# Nanobody substitutions against a Bdellovibrionales DUF493 protein

The target is a DUF493 domain-containing protein from a Bdellovibrionales bacterium.

Target sequence: MSEEDSANIERLKALLESNHDFPTKYMFKFIVPQTKEREVKNIFPYENVRMNFSKRGKYISITVELLMESSEAVLEVYKAAQSIEGLIAL

Starting nanobody, numbered sequentially along the chain: QVQLQESGGGLVQAGGSLTLSCAVSGLTFFTYAIGWFRQAPGKEREFVAAIIVPRDLTYYTDSVKGRFTISRDNAKNTVFLQMNSLKPEDTAVYYCAAERLNIDFDYDDAEVEDYWGQGTQVTVSS

Backbone model:
Amino acid sequence: MSEEDSANIERLKALLESNHDFPTKYMFKFIVPQTKEREVKNIFPYENVRMNFSKRGKYISITVELLMESSEAVLEVYKAAQSIEGLIAL
Amino acid sequence: QVQLQESGGGLVQAGGSLTLSCAVSGLTFFTYAIGWFRQAPGKEREFVAAIIVPRDLTYYTDSVKGRFTISRDNAKNTVFLQMNSLKPEDTAVYYCAAERLNIDFDYDDAEVEDYWGQGTQVTVSS
């Protein structure tokens, strides 16, 4: 995990520690290149993931809401997501 | 209206550092991307770095990872690009840019950036 990826994980950890009581419903939003749709679905293999294509079709916005048991579980999702080239977490 | 004003460019020796600033006014969107693009003579404009507001997650093009850091001053709506270990290939006009991110998100390459600054020249000499 790069220093840049670690900085994002640290920022997310700080936000989760200050703003959430677990378990809670948590909404993940990502933007990915259209070619990475399968990789995102691999993170959420049993969930209905809402997807919208950009106007030019190059990108997909991804929204999924899950009951998350802990901040650690949320952070593991973000760590897995960061391995996907071109992914932006919102 | 949204206004972006860059500053901090200049001439620097290879291995040196510069900090670019982008003063932002008029941005009222809840979620937006703001960051930096650059254009060298004879080349296409390319993405450098961005920060995604309000959670301030950051993203970089590969050639600047480990050397450049984007950050934001929450109190002043100023975005910074700290550029370290500068190389002659970093020579370019650097543009601050911002894009609204909404629910029906239309995030494509540089063609979807809605707001642009005037640019600031960075020249890295060997």
């Amino acid at each position: 995990m790069s220093e840049e990826d670690s900085a994002n994980i640290e920022r997310l950890k700080a936000l989760l520690e200050s703003n959430h009581d677990f378990p809670t419903k948590y909404m993940f939003k990502f933007i990915v290149p259209q070619t990475k749709e399968r990789e995102v679905k691999n993170i959420f293999p049993y969930e209905n993931v809402r997807m919208n294509f950009s106007k030019r079709g190059k990108y997909i916005s991804i929204t999924v809401e899950l009951l998350m048991e802990s901040s650690e579980a949320v952070l593991e999702v973000y760590k897995a997501a960061q391995s996907i080239e071109g992914l932006i977490a919102l | 209206q949204v206004q972006l004003q860059e500053s901090g460019g200049g001439l620097v020796q290879a291995g040196g550092s510069l900090t670019l600033s982008c003063a932002v006014s008029g941005l009222t969107f809840f979620t937006y991307a703001i960051g930096w693009f650059r254009q060298a003579p004879g080349k296409e404009r390319e993405f450098v770095a961005a920060i995604i507001v309000p959670r301030d997650l950051t993203y970089y093009t590969d050639s600047v990872k480990g050397r450049f850091t984007i950050s934001r001053d929450n109190a002043k709506n100023t975005v910074f690009l700290q550029m370290n270990s500068l190389k002659p290939e970093d020579t370019a006009v650097y543009y601050c840019a911002a894009e609204r991110l909404n629910i029906d998100f239309d995030y494509d390459d540089a063609e979807v950036e809605d707001y642009w600054g005037q640019g600031t020249q960075v020249t890295v000499s060997s």

All structures and outcomes here are computed predictions, and none has been checked by experiment.

## p.Leu101Phe and p.Asp109Glu

With p.Leu101Phe and p.Asp109Glu in CDR3, predicted affinity falls, so the starting nanobody remains the working design. Binder Leu101 only grazes target Leu90, whereas phenylalanine packs against Leu90 and Ile31. However, the pose shifts, and hydrogen bonds to target Asn8 and Glu4 are lost, possibly offsetting that packing. Binder position 109 makes no lasting contact either way.

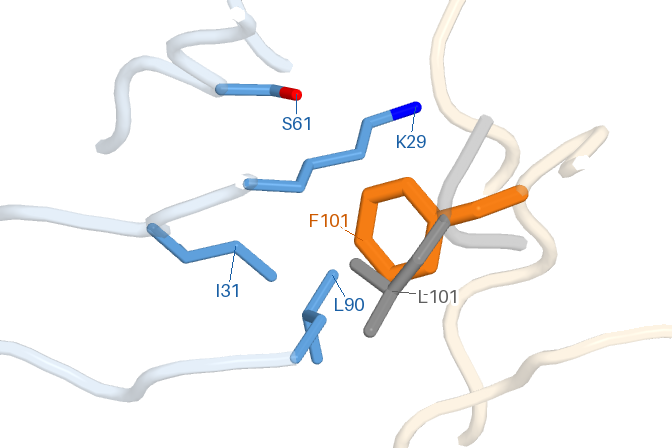
p.Leu101Phe near target Ile31 and Leu90 (blue), with the old side chain (gray) overlaid on the pose of the new one (orange). Dashes in these pictures mark polar contacts in a single prediction; only those that persist from model to model count as bonds in the text.

## p.Arg55Gly and p.Glu111Asn

Together, p.Arg55Gly and p.Glu111Asn are predicted to impair binding severely. In CDR2, Arg55 lies against target Leu15 and hydrogen-bonds to Tyr26, Tyr78 and the Leu90 backbone, while binder Glu111 forms a salt bridge with target Arg56. Glycine lacks the reach and asparagine the charge, so either loss could matter. No reliable complex emerges.

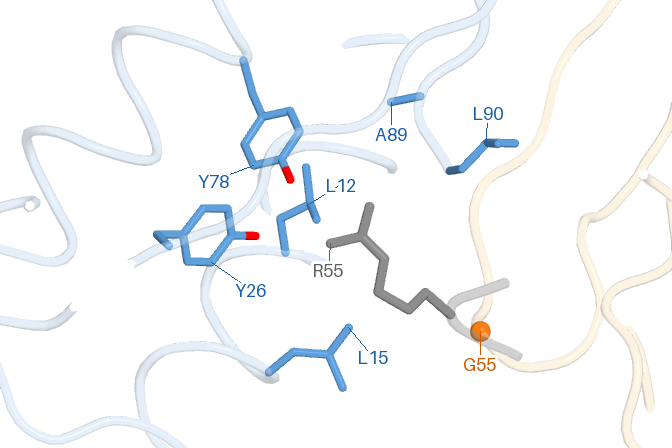
p.Arg55Gly overlaid on the earlier pose, near target Leu15, Tyr26, Tyr78 and Leu90.

## p.Tyr59Val and p.Asp108Glu

Combining p.Tyr59Val with p.Asp108Glu makes predicted affinity fall sharply and leaves the pose uncertain. Binder Tyr59, in CDR2, rests on target Ile88 and hydrogen-bonds to the Ala89 backbone. Valine, short and without a hydroxyl, probably cannot do both. Binder Asp108 only brushes target Lys55.

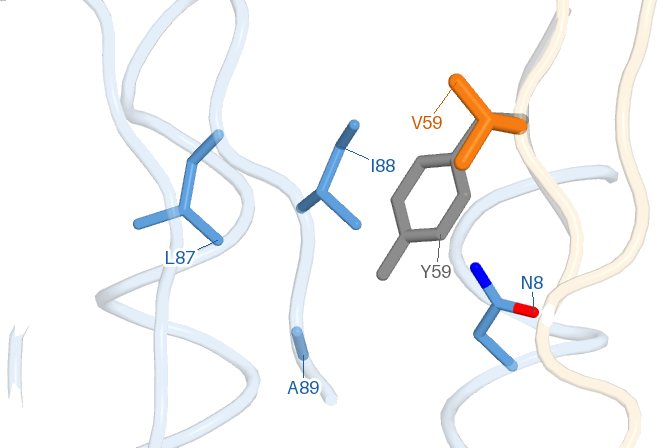
p.Tyr59Val on the earlier pose, beside target Ile88 and Ala89.

## p.Asp56Glu and p.Tyr59Ile

The pair p.Asp56Glu and p.Tyr59Ile is predicted to impair binding greatly, with no dependable pose. Binder Asp56 has little contact with target Arg11, so suspicion again falls on the lost tyrosine. A hydrophobic side chain alone may not suffice beside target Ile88.

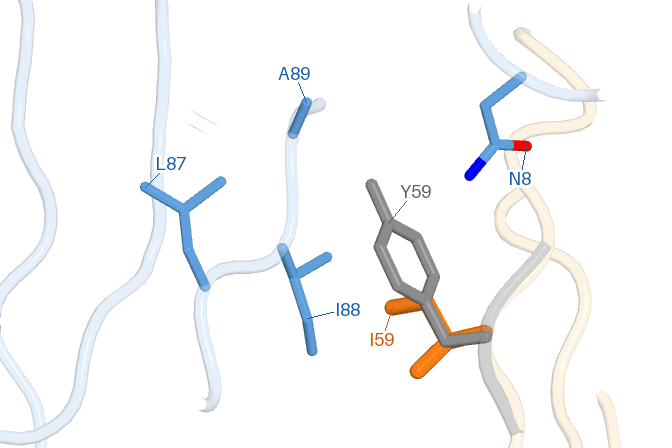
p.Tyr59Ile on the earlier pose, beside target Ile88 and Ala89.

## p.Tyr59Trp, p.Phe105Tyr and p.Asp109His

With p.Tyr59Trp, p.Phe105Tyr and p.Asp109His, predicted affinity falls steeply, and the binder cannot be placed reliably. Tryptophan keeps binder position 59 aromatic but changes its bulk and hydrogen-bonding geometry. Binder Phe105, which packs against target Ile31, gains a hydroxyl that may suit this nonpolar neighbor poorly. Binder Asp109 has no stable contact to lose.

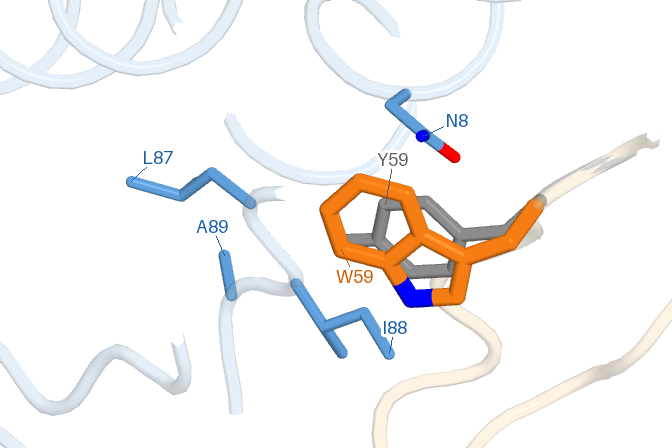
p.Tyr59Trp on the earlier pose, near target Leu87, Ile88 and Ala89.

## p.Asp56Gly and p.Glu111Asp

Introducing p.Asp56Gly and p.Glu111Asp brings a large fall in predicted affinity and an unresolved pose. Aspartate keeps the charge of binder Glu111 but may be too short to reach target Arg56. Alternatively, glycine may loosen CDR2.

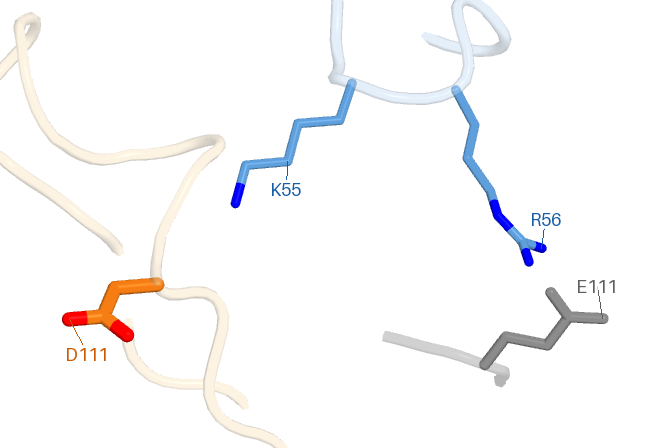
p.Glu111Asp on the earlier pose, near target Lys55 and Arg56.

## p.Leu57Ala and p.Tyr107Phe

The substitutions p.Leu57Ala and p.Tyr107Phe are predicted to impair binding heavily. Binder Leu57 nestles among target Asn8, Arg11, Leu12 and Ala89, a space alanine would probably underfill. Binder Tyr107 merely skims target Ser54. The new contacts cannot be modelled with confidence.

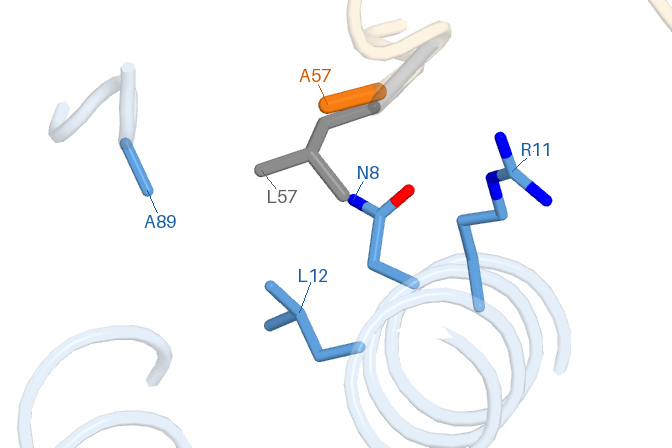
p.Leu57Ala on the earlier pose, among target Asn8, Arg11, Leu12 and Ala89.

## p.Ile52Leu and p.Phe105Gly

With p.Ile52Leu and p.Phe105Gly, predicted affinity falls far below that of the working design, still the starting nanobody. Leucine alters the branching against target Ile88, and glycine removes the ring covering target Ile31. Either could spoil hydrophobic packing, though there is no trustworthy pose to show it.

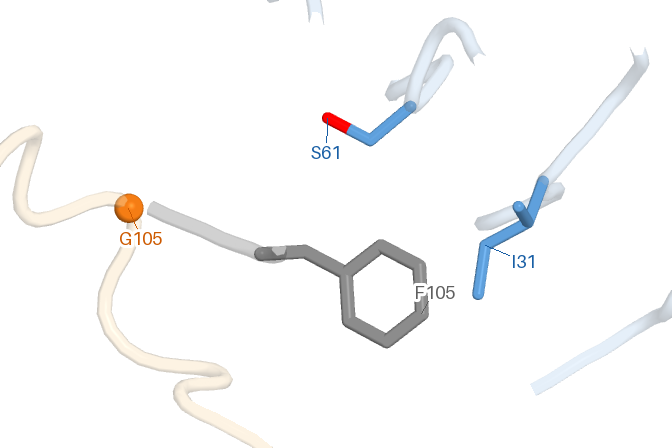
p.Phe105Gly on the earlier pose, near target Ile31 and Ser61.

## p.Ile52Ser, p.Arg55Lys and p.Asp114Glu

Together, p.Ile52Ser, p.Arg55Lys and p.Asp114Glu are predicted to improve binding, and all three enter the working design. Binder Ser52 trades packing on target Ile88 for contact with Leu90 and a hydrogen bond to the Ala89 backbone. Binder Lys55 gives up the hydrogen bonds to target Arg11, Tyr26 and Tyr78, but keeps the one to the Leu90 backbone and lies against Leu12, Leu15 and Leu90. Its flexible hydrocarbon stem plausibly suits these leucines. Binder Glu114 makes faint new contact with target Ser54 and Tyr59.

The pose shifts, bringing binder Leu101 onto target Ser61 and binder Val112 onto target Ser54. The same hydrogen bonds to target Asn8 and Glu4 disappear as in the first design, so they seem dispensable. No substitution can be credited alone.

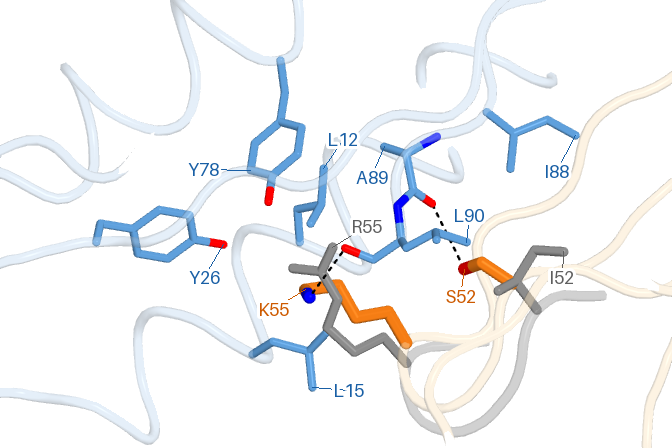
p.Arg55Lys and p.Ile52Ser with target Leu12, Leu15, Ile88, Ala89 and Leu90.

## p.Lys55Gly, p.Ala110Glu and p.Glu111Ser

Adding p.Lys55Gly, p.Ala110Glu and p.Glu111Ser to the new working design makes predicted affinity fall sharply, leaving no credible pose. Binder Ala110 and Glu111 hardly touch the target in the working design, so losing lysine's packing against the target leucines seems the likelier cause.

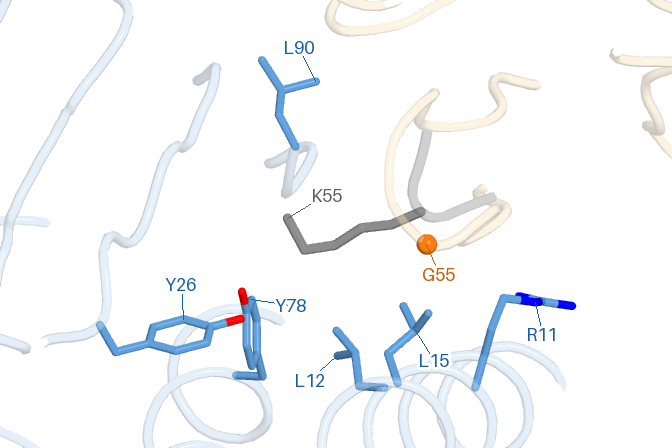
p.Lys55Gly on the earlier pose, near target Leu12, Leu15 and Leu90.

## p.Thr31Val, p.Tyr32Trp and p.Glu99Asp

The combination of p.Thr31Val, p.Tyr32Trp and p.Glu99Asp is predicted to impair binding severely. In CDR1, Thr31 packs against target Leu90 and binder Tyr32 grazes it, so tryptophan might crowd this spot. Shortening binder Glu99 could weaken its packing on target Ile31 and Tyr59. Without a reliable pose, the cause stays open.

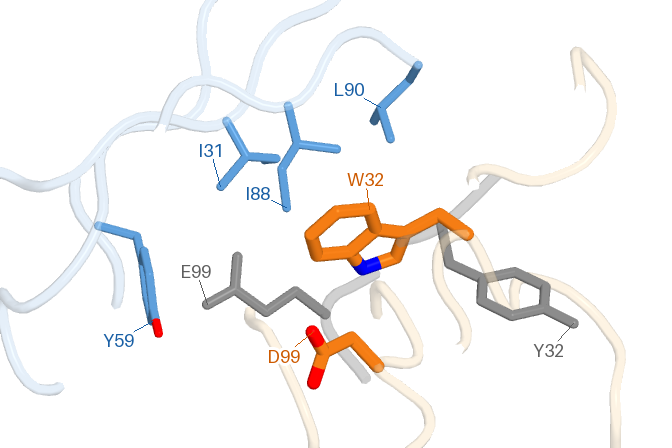
p.Tyr32Trp and p.Glu99Asp with target Ile31, Tyr59, Ile88 and Leu90.

## p.Lys55Gly and p.Val112Gly

When p.Lys55Gly accompanies p.Val112Gly, predicted affinity falls steeply and the pose becomes uncertain. The binder loses the side chains that meet the target leucines and target Ser54 and Ser61, and both loops may become more flexible.

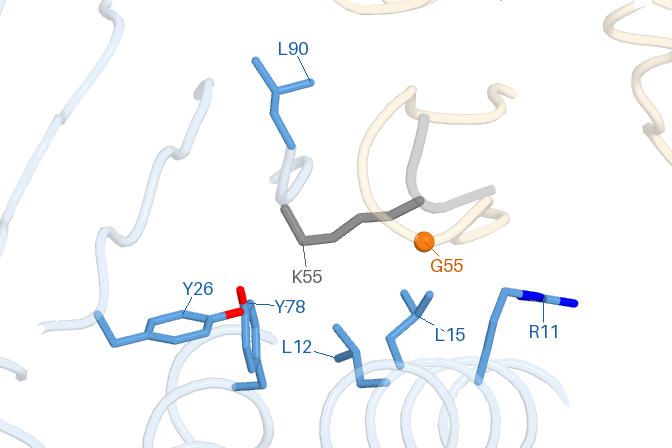
p.Lys55Gly on the earlier pose, facing target Leu12, Leu15 and Leu90.

## p.Lys55Gly and p.Ala110Glu

Pairing p.Lys55Gly with p.Ala110Glu is predicted to impair binding greatly, even with binder Glu111 retained. Every design with glycine at binder position 55 lacks a dependable pose. This suggests a need for a long side chain reaching target Leu15 and Leu90, although glycine is never tested alone.

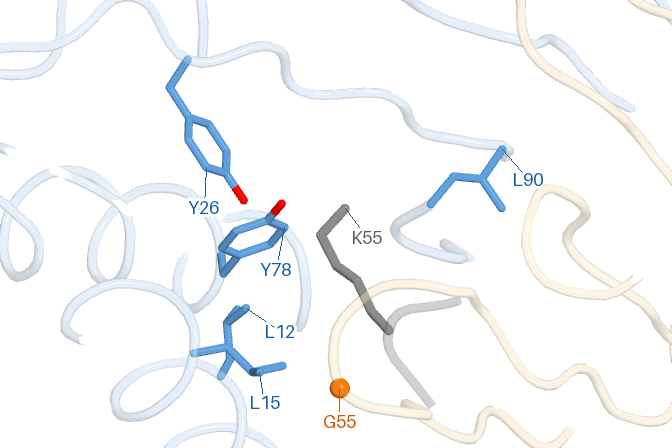
p.Lys55Gly with target Leu12, Leu15, Tyr26, Tyr78 and Leu90.

## p.Thr58Arg and p.Glu99Val

With p.Thr58Arg and p.Glu99Val, predicted affinity rises, and both join the working design. Binder Arg58 keeps threonine's backbone hydrogen bond to target Asn8, but brings a positive charge near target Arg11, which is normally unfavorable. Binder Val99 stays on target Ile31 and loses contact with target Tyr59. The contacts do not clearly explain the gain, though replacing a carboxylate beside nonpolar Ile31 may help.

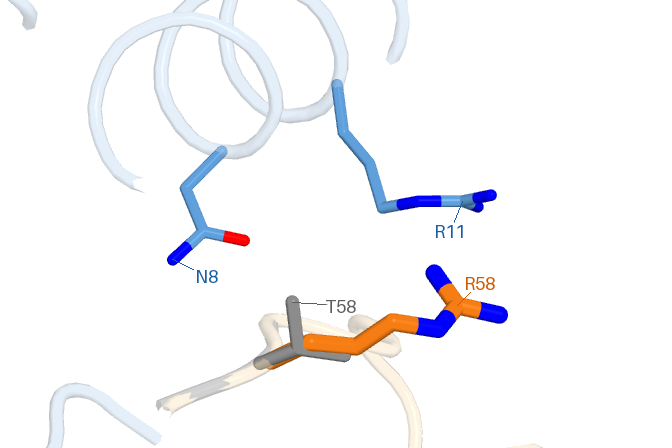
p.Thr58Arg beside target Asn8 and Arg11.

## p.Leu57Arg and p.Ala110Arg

Introducing p.Leu57Arg and p.Ala110Arg is predicted to impair binding heavily, and no convincing complex results. Binder Leu57 sits against target Asn8, Leu12 and Ala89, where a long, charged side chain probably fits badly. Extra bulk at binder position 110 might also disturb its backbone hydrogen bond to target Asn52.

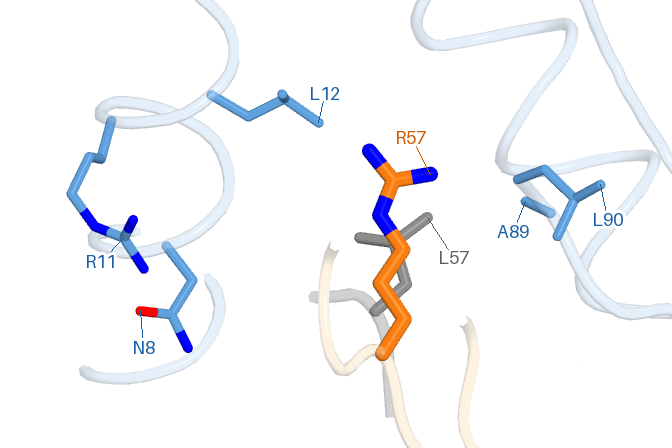
p.Leu57Arg among target Asn8, Arg11, Leu12 and Ala89.

## p.Arg58Tyr and p.Tyr107Asp

The design carrying p.Arg58Tyr and p.Tyr107Asp shows a large fall in predicted affinity. Binder Tyr58 retains the backbone hydrogen bond to target Asn8 and removes the like charge near Arg11. Binder Tyr107 packs against target Arg50, which aspartate scarcely reaches despite its complementary charge. The pose also shifts, pulling binder Leu101 off target Ile31. Lost packing may outweigh the better charge match.

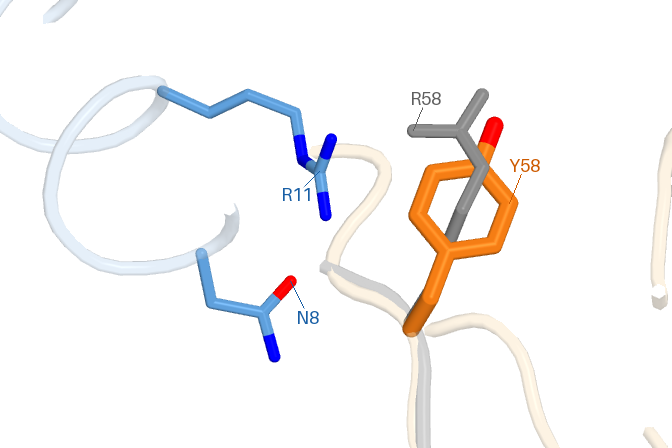
p.Arg58Tyr beside target Asn8 and Arg11.

## p.Leu57Tyr, p.Arg58Asn and p.Ile103Thr

With p.Leu57Tyr, p.Arg58Asn and p.Ile103Thr, predicted affinity falls sharply and the pose is unresolved. Tyrosine may be too bulky beside target Leu12, while threonine offers less nonpolar surface to target Lys29. Asparagine could in principle keep the backbone bond to target Asn8, but its contribution is unknown.

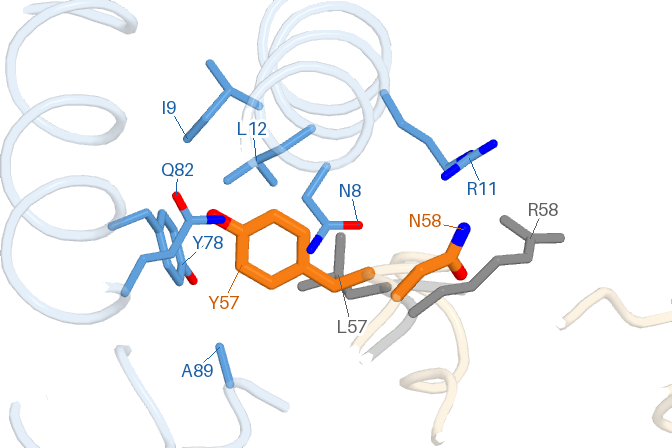
p.Leu57Tyr and p.Arg58Asn near target Asn8, Arg11, Leu12 and Ala89.

## The resulting design and what the target favors

The best design overall carries p.Ile52Ser, p.Arg55Lys, p.Thr58Arg, p.Glu99Val and p.Asp114Glu. Its predicted affinity exceeds that of the starting nanobody, and its interface is modelled with confidence.

Final sequence: QVQLQESGGGLVQAGGSLTLSCAVSGLTFFTYAIGWFRQAPGKEREFVAAISVPKDLRYYTDSVKGRFTISRDNAKNTVFLQMNSLKPEDTAVYYCAAVRLNIDFDYDDAEVEEYWGQGTQVTVSS

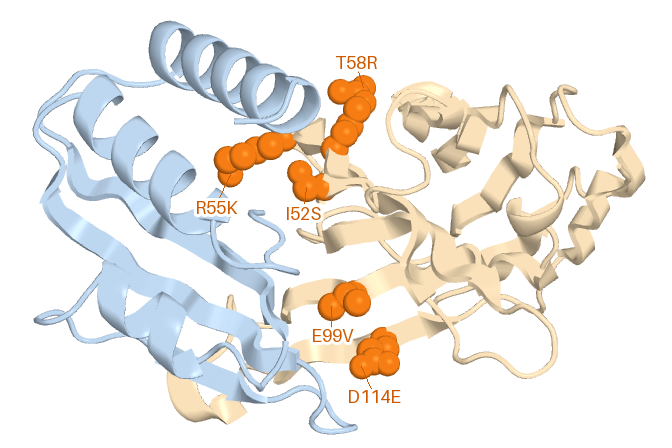
The final complex, with the target pale blue, the binder pale orange and the substituted side chains as orange spheres.

The predictions favor a binder whose CDR2 fits closely against target Leu12, Leu15 and Ile88 to Leu90. On the binder, that means a long, positive side chain at 55, leucine at 57, and tyrosine at 59 to combine packing with a hydrogen bond to the target backbone. Lysine at 55 does well alongside a small serine at 52. Position 58 bonds to target Asn8 through its backbone and tolerates arginine.

In CDR3, the favored design sets nonpolar Val99, Leu101 and Ile103 against the target strand bearing Lys29 and Ile31. Binder Tyr107 covers target Arg50, and binder Val112 meets target Ser54 and Ser61.

The predictions argue against binders with glycine at 55, alanine, arginine or tyrosine at 57, valine, isoleucine or tryptophan at 59, or aspartate at 107. Because every design combines substitutions, these preferences for individual positions remain inferences.